Target, a creatinase N-terminal domain-containing protein from Eubacteriales: MKYDSNRENVQIAAAWLREMGYDAWLTATRERSDPAVKAIFGSVVVGSGVYLVTKEGKAYLVANAIDVQEGRDSGVFDESRVYSGNFDEVTRQLFTDTLSGGTDEHPKLICLNYSAENPLADGMKLGLWKKLMKLLPNGCDFRPSTPLYSQLKLD

Starting nanobody (VHH): QVQLQESGGGLVQAGGSLRLSCAASEHPFRFRAVGWFRQAPGKEREFVAAIRNTFDDTYYADSVKGRFTISRDNAKRTQYLQMSSLKPEDTAVYYCAAARKRGPPDTEEEYRYWGQGTQVTVSS

Predicted starting complex, target first:
Amino acid sequence: MKYDSNRENVQIAAAWLREMGYDAWLTATRERSDPAVKAIFGSVVVGSGVYLVTKEGKAYLVANAIDVQEGRDSGVFDESRVYSGNFDEVTRQLFTDTLSGGTDEHPKLICLNYSAENPLADGMKLGLWKKLMKLLPNGCDFRPSTPLYSQLKLD
Amino acid sequence: QVQLQESGGGLVQAGGSLRLSCAASEHPFRFRAVGWFRQAPGKEREFVAAIRNTFDDTYYADSVKGRFTISRDNAKRTQYLQMSSLKPEDTAVYYCAAARKRGPPDTEEEYRYWGQGTQVTVSS
């Protein structure tokens, strides 16, 4: 099936998150800024997009109305949230719903795509990271997603 | 209720090598930083090495740079201190430590969790 490997990638990522003791993997793009996203998730959002995988194996998409339909039809995402001019509010609400409850003692550990070693794992733009930090609930901390990329199906 | 327990200490001749292990009740990558400190008889506890986990930045005391390597294995819930070219001056009780908050990695007050220590004795 067209999206079989992309659905597998979500389960691969969730298993990896559990193995590492991490809570979520957060990929975010604007203007197709992460070159691996289409290969990983089967679709890419033009403009701004969020691709969130939790350790429980749930996958979430934030997309505009034009781009959201392919993600919905793919079966890759358990939930897709649509924005029209309110990307920040929709994204903040997703983060509140899925990533709340962290504390200094027990933070939510969120993997982001930054890597000194692997350009494919280095798609998170610094400016976008800073924006997302303002949308995340308190009590989050960050780890690189680099080791996951050796397990993903990118072809 | 994070628990840390060191092992791997012992007696070693000068110039020798030793690897210390620190078993944790939690994956090392869940901490903001993991580190090692040591205390020689009659001295205050001093910093040895640390890793901050966001960017894998390593830090070493000047006295051990080039001879000691800090690492960790998240799956085994273990952090390590590989010590080589050991000197009698390295004789001390070695403590592993872990931090939840961002702070200076060489400052013992930033580390919330501590092991009980393991003795390393370097004979001349």

The site comprised the target's helical Met20 and Trp129, strand residues Leu109 and Cys140 to Pro144, and loops bearing Gly21, Tyr22, Asp104 to Pro107 and Tyr114. Numbering is sequential along each chain, not by an antibody scheme. All structures and effects on binding were computed from predicted interfaces, and none was measured. Each candidate was made from, and compared with, the best design so far, called the reference.

Phe29His/Lys101Arg underperformed the starting design in silico. In CDR1, His29 kept the phenylalanine's packing on target Met20 and Tyr22 and its backbone hydrogen bond to Arg143, and added a hydrogen bond to Tyr22. In CDR3, however, Arg101 lost the lysine's contact with target Asp104. Binder Arg30 also lost its links to target Asp23 and Pro107, and framework Asn74 its bond to Met20, which may have outweighed the gain.

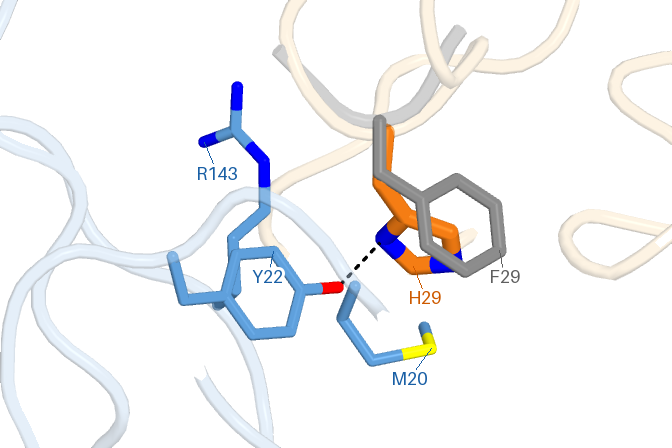
Phe29His, with the old side chain in gray, the new one in orange, and target Met20, Tyr22 and Arg143 in blue. Throughout, dashed lines are the polar contacts of just the one model drawn; a bond that most other predictions lack is treated as absent in the text.

Phe29His/Arg30Thr left predicted binding about level and was not kept. Thr30 still rested on target Leu109 but gave up the arginine's salt bridge to Asp23 and hydrogen bonds to the Gly21 and Pro107 backbone. Binder His29 now bonded to the target's Met20 backbone while Asn74 let go of it, and binder Thr54 met target Phe142. Gains and losses apparently balanced.

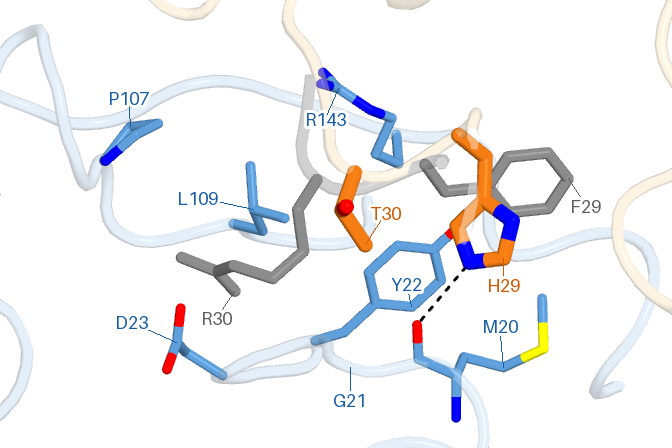
Arg30Thr and Phe29His near target Met20, Asp23 and Leu109.

Arg30Lys/Arg100Lys was a far poorer predicted binder, with no reliable placement on the target. In CDR3, Arg100 had lain against target Glu105 and hydrogen-bonded to its backbone. Lysine keeps the charge but lacks arginine's flat, multi-donor guanidinium group, so charge alone seemed insufficient at one or both positions.

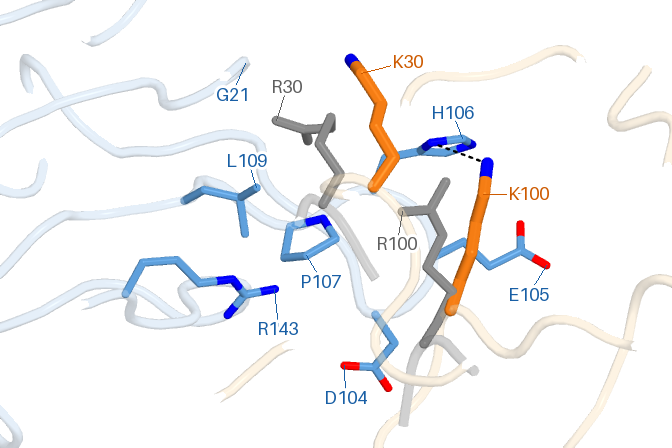
Arg30Lys and Arg100Lys near target Gly21, Glu105 and Pro107.

His27Gly/Arg30Gln also underperformed heavily in silico and found no dependable pose. Glycine removed the ring that had touched target Met20 and may have loosened CDR1, while neutral glutamine could not form a salt bridge with target Asp23.

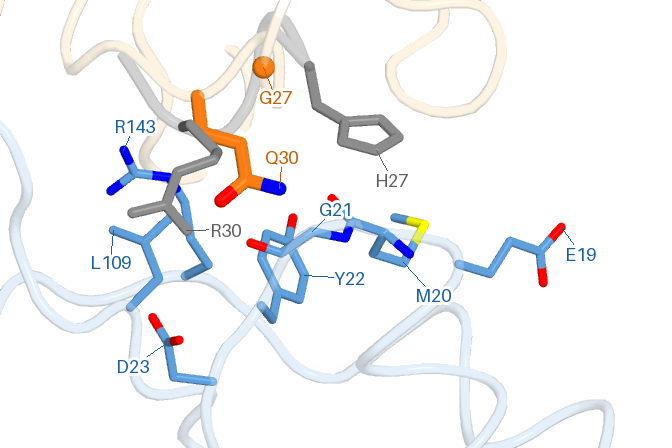
Arg30Gln and His27Gly overlaid on the earlier design's pose, near target Met20 and Asp23.

Arg30Trp/Tyr113Arg made a much poorer predicted binder, whose position was uncertain. A rigid indole may have been too bulky beside target Leu109, and CDR3 lost the tyrosine hydroxyl that had been available to target Glu105.

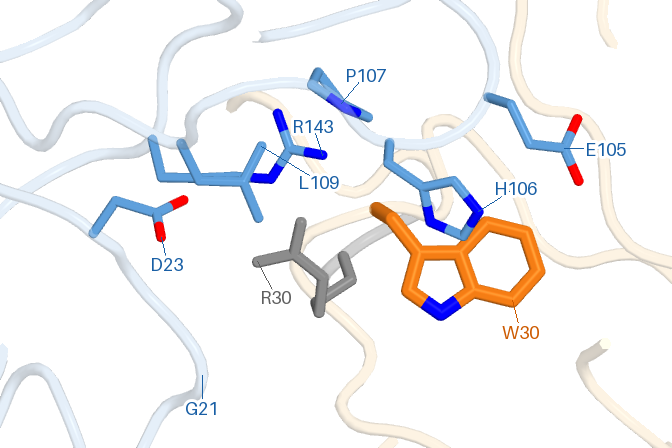
Arg30Trp overlaid on the earlier design's pose, near target Asp23, Pro107 and Leu109.

His27Phe/Phe29Arg/Arg100Phe/Arg112Ala fell far below the reference in silico, without a credible pose. It changed both rings lying on target Met20, one to a charged side chain. It also removed two arginines facing target Glu105, including the salt-bridging Arg112. Either region could have been responsible.

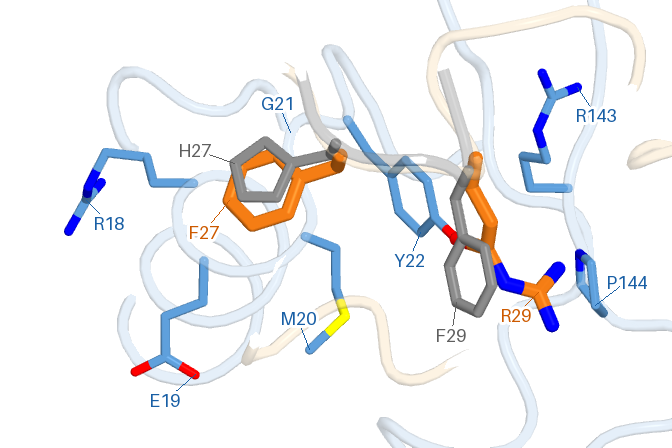
Phe29Arg and His27Phe near target Met20 and Tyr22.

With His27Lys/Arg30Asn, predicted binding dropped sharply and no placement was convincing. Flexible, charged lysine was perhaps a poor substitute for a ring against target Met20, and asparagine lacked the arginine's reach and charge.

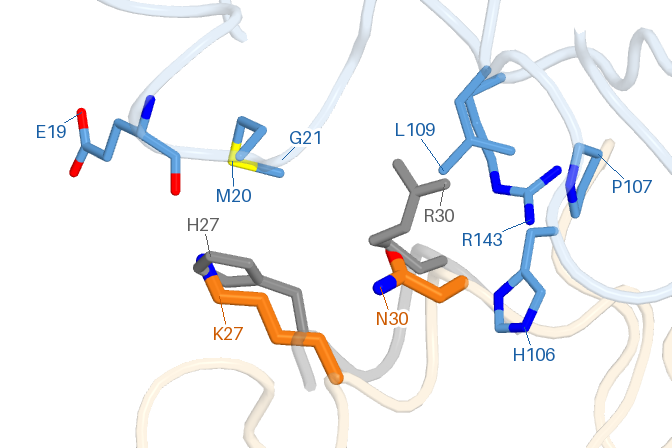
Arg30Asn and His27Lys near target Met20, Gly21 and Leu109.

Val34Met/Thr54Val/Ala99Arg/Glu108Ala greatly underperformed in silico and could not be placed with confidence. Of the replaced residues, only Thr54 in CDR2 had steadily touched the target, through a backbone hydrogen bond to Tyr114 that valine could also make. The contacts did not explain the result.

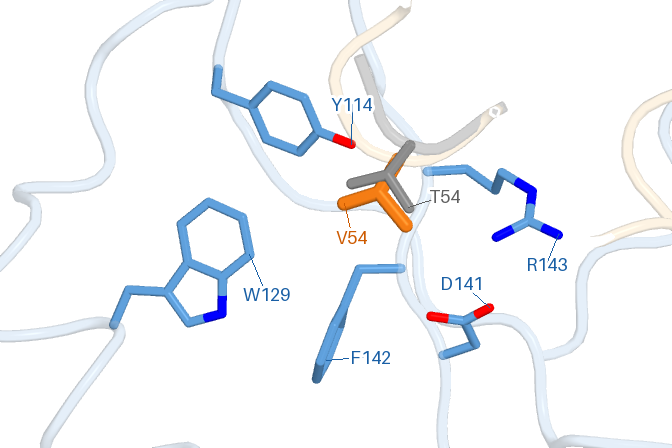
Thr54Val near target Tyr114, Trp129 and Phe142.

Arg32Asn/Thr54Ile was a far poorer predicted binder, again lacking a settled pose. Losing the salt bridge from Arg32 in CDR1 to target Asp141 was a plausible cause, though the isoleucine's effect could not be separated from it.

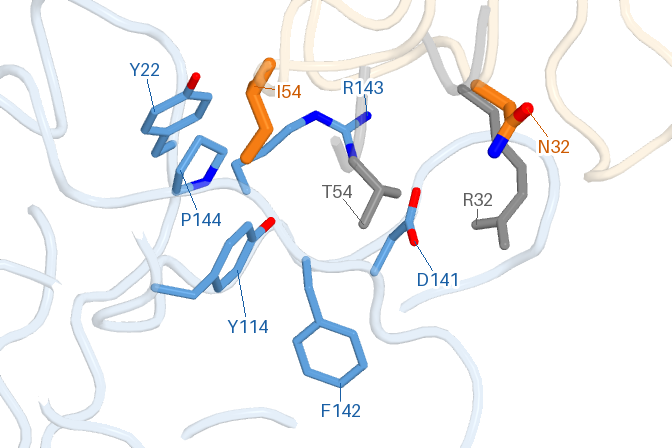
Thr54Ile and Arg32Asn overlaid on the earlier design's pose, near target Tyr114, Asp141 and Phe142.

Phe31Thr/Arg100His underperformed by a wide margin in silico, with no trustworthy complex. Phe31 had bonded to target Arg143 through its backbone, so its ring may have served to shape CDR1. Histidine, shorter than arginine and mostly neutral, was probably less suited to acidic target Glu105.

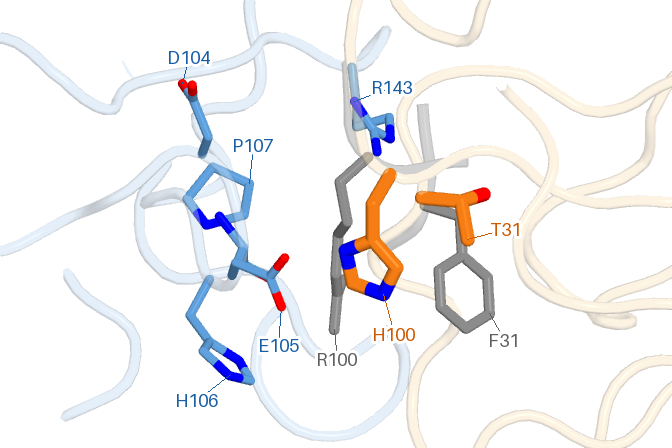
Arg100His and Phe31Thr near target Glu105 and Arg143.

Phe29Trp/Arg32Val proved a much poorer predicted binder and gave no reliable pose. Tryptophan may have crowded target Met20 and Tyr22, while valine left target Asp141 without its charged partner.

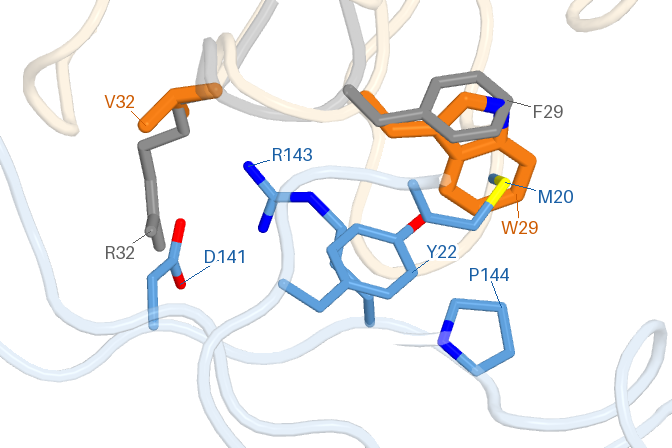
Phe29Trp and Arg32Val near target Met20, Tyr22 and Asp141.

Phe29His/Thr54Leu outperformed the starting design in silico and became the reference. His29 made the same contacts as the phenylalanine had. Leu54 kept the backbone bond to target Tyr114 and added packing against Phe142, and binder Arg30 gained a backbone bond to target Arg143. Leucine's longer nonpolar side chain plausibly suited this aromatic patch, but it was not tested alone.

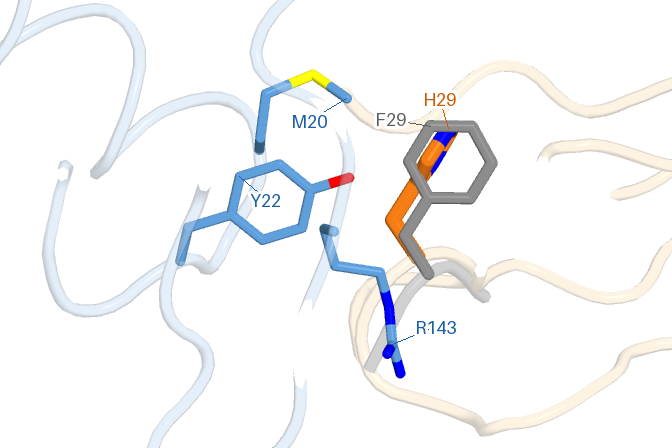
Phe29His near target Met20, Tyr22 and Arg143.

Phe31Ile/Arg32Ser was a far poorer predicted binder than the new reference, and its pose was unresolved. Serine could not replace the salt bridge to target Asp141, and β-branched isoleucine may have disturbed the backbone facing target Arg143.

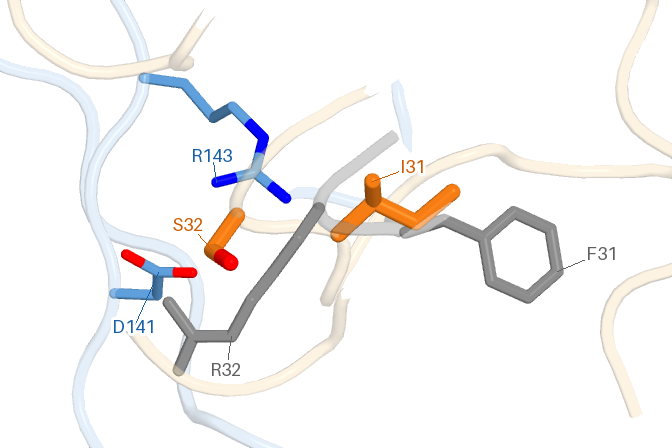
Arg32Ser and Phe31Ile near target Asp141 and Arg143.

Arg30Tyr/Phe31Tyr/Asn53Leu/Arg112His also underperformed severely in silico, leaving no credible placement. It put a bulky ring beside target Gly21 and Leu109, added a hydroxyl at binder position 31, and replaced the polar CDR2 residue lying on target Arg143. It also removed the arginine paired with target Glu105. No single cause could be assigned.

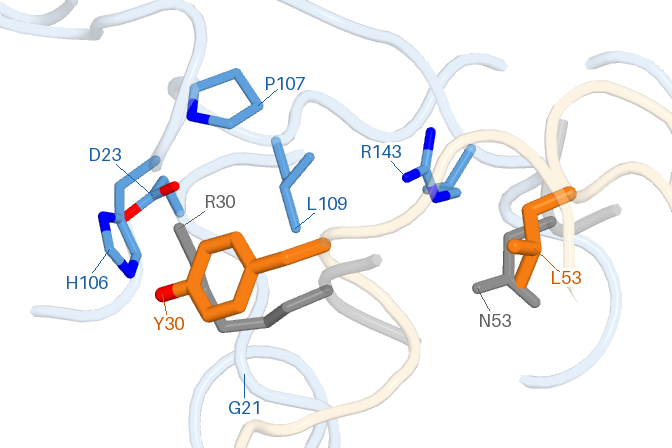
Arg30Tyr and Asn53Leu near target Gly21, Leu109 and Arg143.

Arg30Thr/Ala99Arg/Lys101Arg/Glu110Gly was a better predicted binder, and all four substitutions were carried forward. Thr30 shed the arginine's polar side-chain contacts but kept the packing on target Gly21 and Leu109 and the backbone bond to Arg143. Arg101 only grazed target Asp104 and Glu105, where the reference's lysine had no steady contact, and positions 99 and 110 stayed clear of the target.

Elsewhere, binder His29 bonded to the target's Met20 backbone, and binder Arg32 gained a salt bridge and hydrogen bond with target Asp104. Binder His27 and Asn74 lost contact with target Gly21 and Met20, respectively. A more positive CDR3 may have suited the acidic loop, though no substitution was isolated.

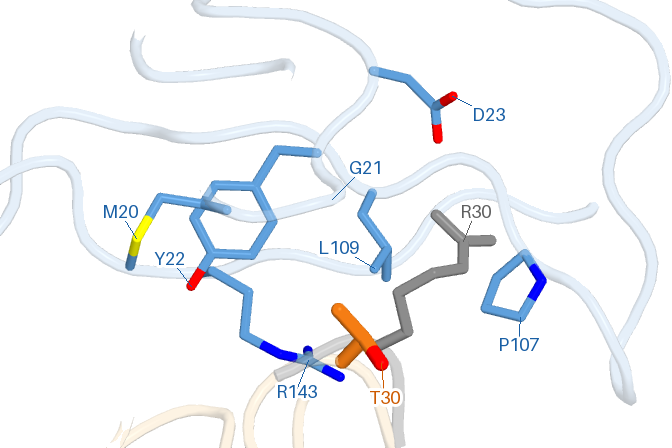
Arg30Thr near target Gly21, Asp23, Leu109 and Arg143.

Asn53Asp/Phe55His/Arg112Lys/Tyr113Ala greatly underperformed this reference in silico and had no dependable pose. In CDR2, histidine offered target Tyr114 and Trp129 a smaller, more polar ring, and aspartate brought a charge next to target Arg143. Both CDR3 substitutions altered partners of target Glu105, so the cause remained open.

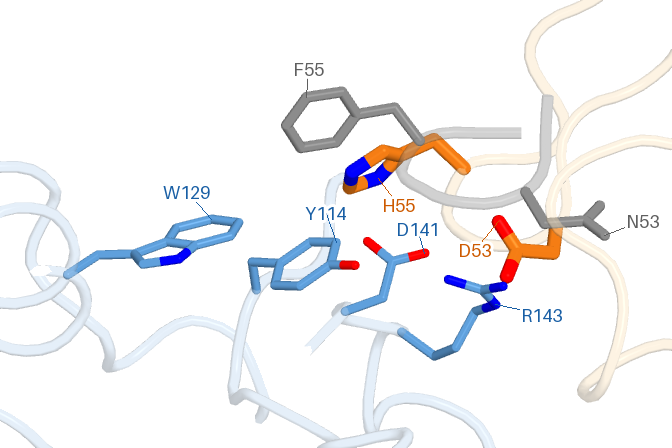
Phe55His and Asn53Asp overlaid on the earlier design's pose, near target Tyr114, Trp129 and Arg143.

Phe31Asn/Phe55Ala gave a much poorer predicted binder that could not be placed reliably. Alanine removed the ring packed on target Tyr114 and Trp129, and asparagine may have unsettled the CDR1 backbone along target Arg143.

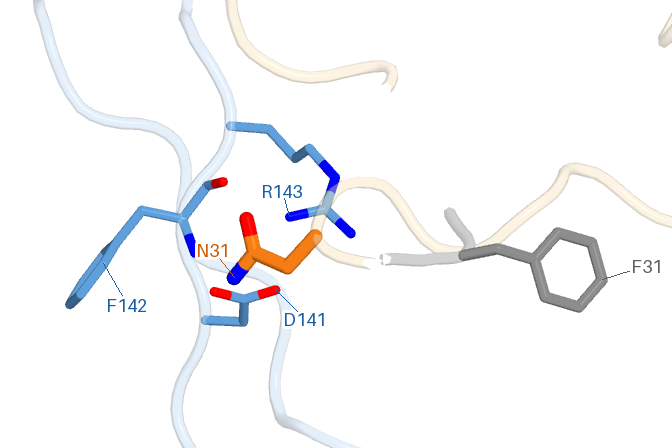
Phe31Asn overlaid on the earlier design's pose, near target Asp141, Phe142 and Arg143.

Val34Met/Arg52Asp outperformed the reference in silico and was kept. Neither position, in CDR1 and CDR2 respectively, steadily touched the target before or after, so the effect was probably indirect, perhaps through loop positioning. Binder Arg102 gained a salt bridge to target Asp141 and a hydrogen bond to the Cys140 backbone, and binder Arg101 settled against target Asp104. In exchange, binder Arg32 released target Asp104, and binder Arg100 lost a hydrogen bond to target His106.

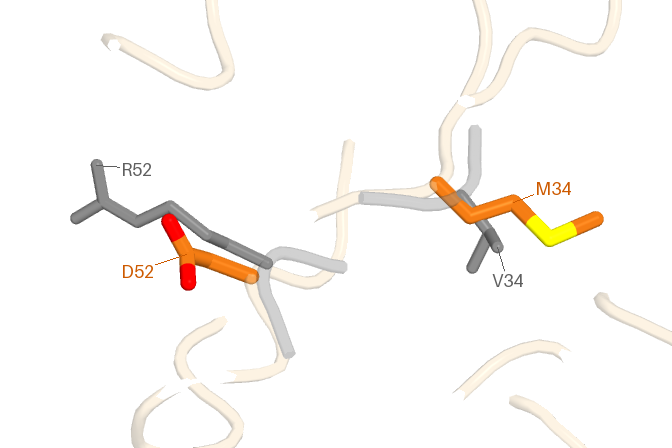
Val34Met and Arg52Asp, with no target residue close enough to be drawn.

The best design combined Phe29His/Arg30Thr/Val34Met/Arg52Asp/Thr54Leu/Ala99Arg/Lys101Arg/Glu110Gly. It was a far better predicted binder than the start, with a confidently modelled interface.

Its sequence was: QVQLQESGGGLVQAGGSLRLSCAASEHPHTFRAMGWFRQAPGKEREFVAAIDNLFDDTYYADSVKGRFTISRDNAKRTQYLQMSSLKPEDTAVYYCAARRRRGPPDTEEGYRYWGQGTQVTVSS

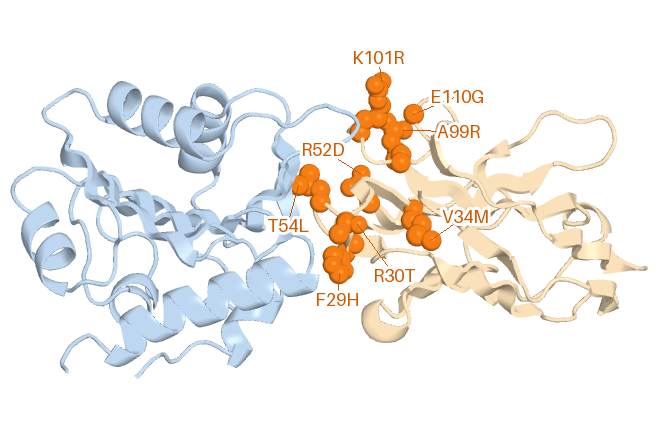
The whole final complex, with the target in pale blue, the binder in pale orange, and side chains that differ from the start as orange spheres.

Overall, the predictions favored a CDR1 whose backbone at positions 29 to 31 bonded to target Arg143. This went with a modest ring at 29 against target Met20 and Tyr22, threonine or arginine at 30 against Leu109, and phenylalanine at 31. In CDR2 they favored Asn53 on target Arg143, with nonpolar Leu54 and aromatic Phe55 covering the patch formed by Tyr114, Trp129 and Phe142. The target's acidic residues were best met by arginines: binder positions 32 and 102 at Asp141, and 100, 101 and 112 around Asp104 and Glu105.

The predictions disfavored every candidate that replaced binder His27, Phe31, Arg32, Asn53, Phe55, Arg100, Arg112 or Tyr113, as well as those with a bulky aromatic at 30 or with tryptophan or arginine at 29. Because substitutions always came in groups, these are cautions rather than rules for single residues. Indeed, Phe29His, Val34Met, Ala99Arg and Lys101Arg each appeared in a poorer predicted binder before being kept in another combination.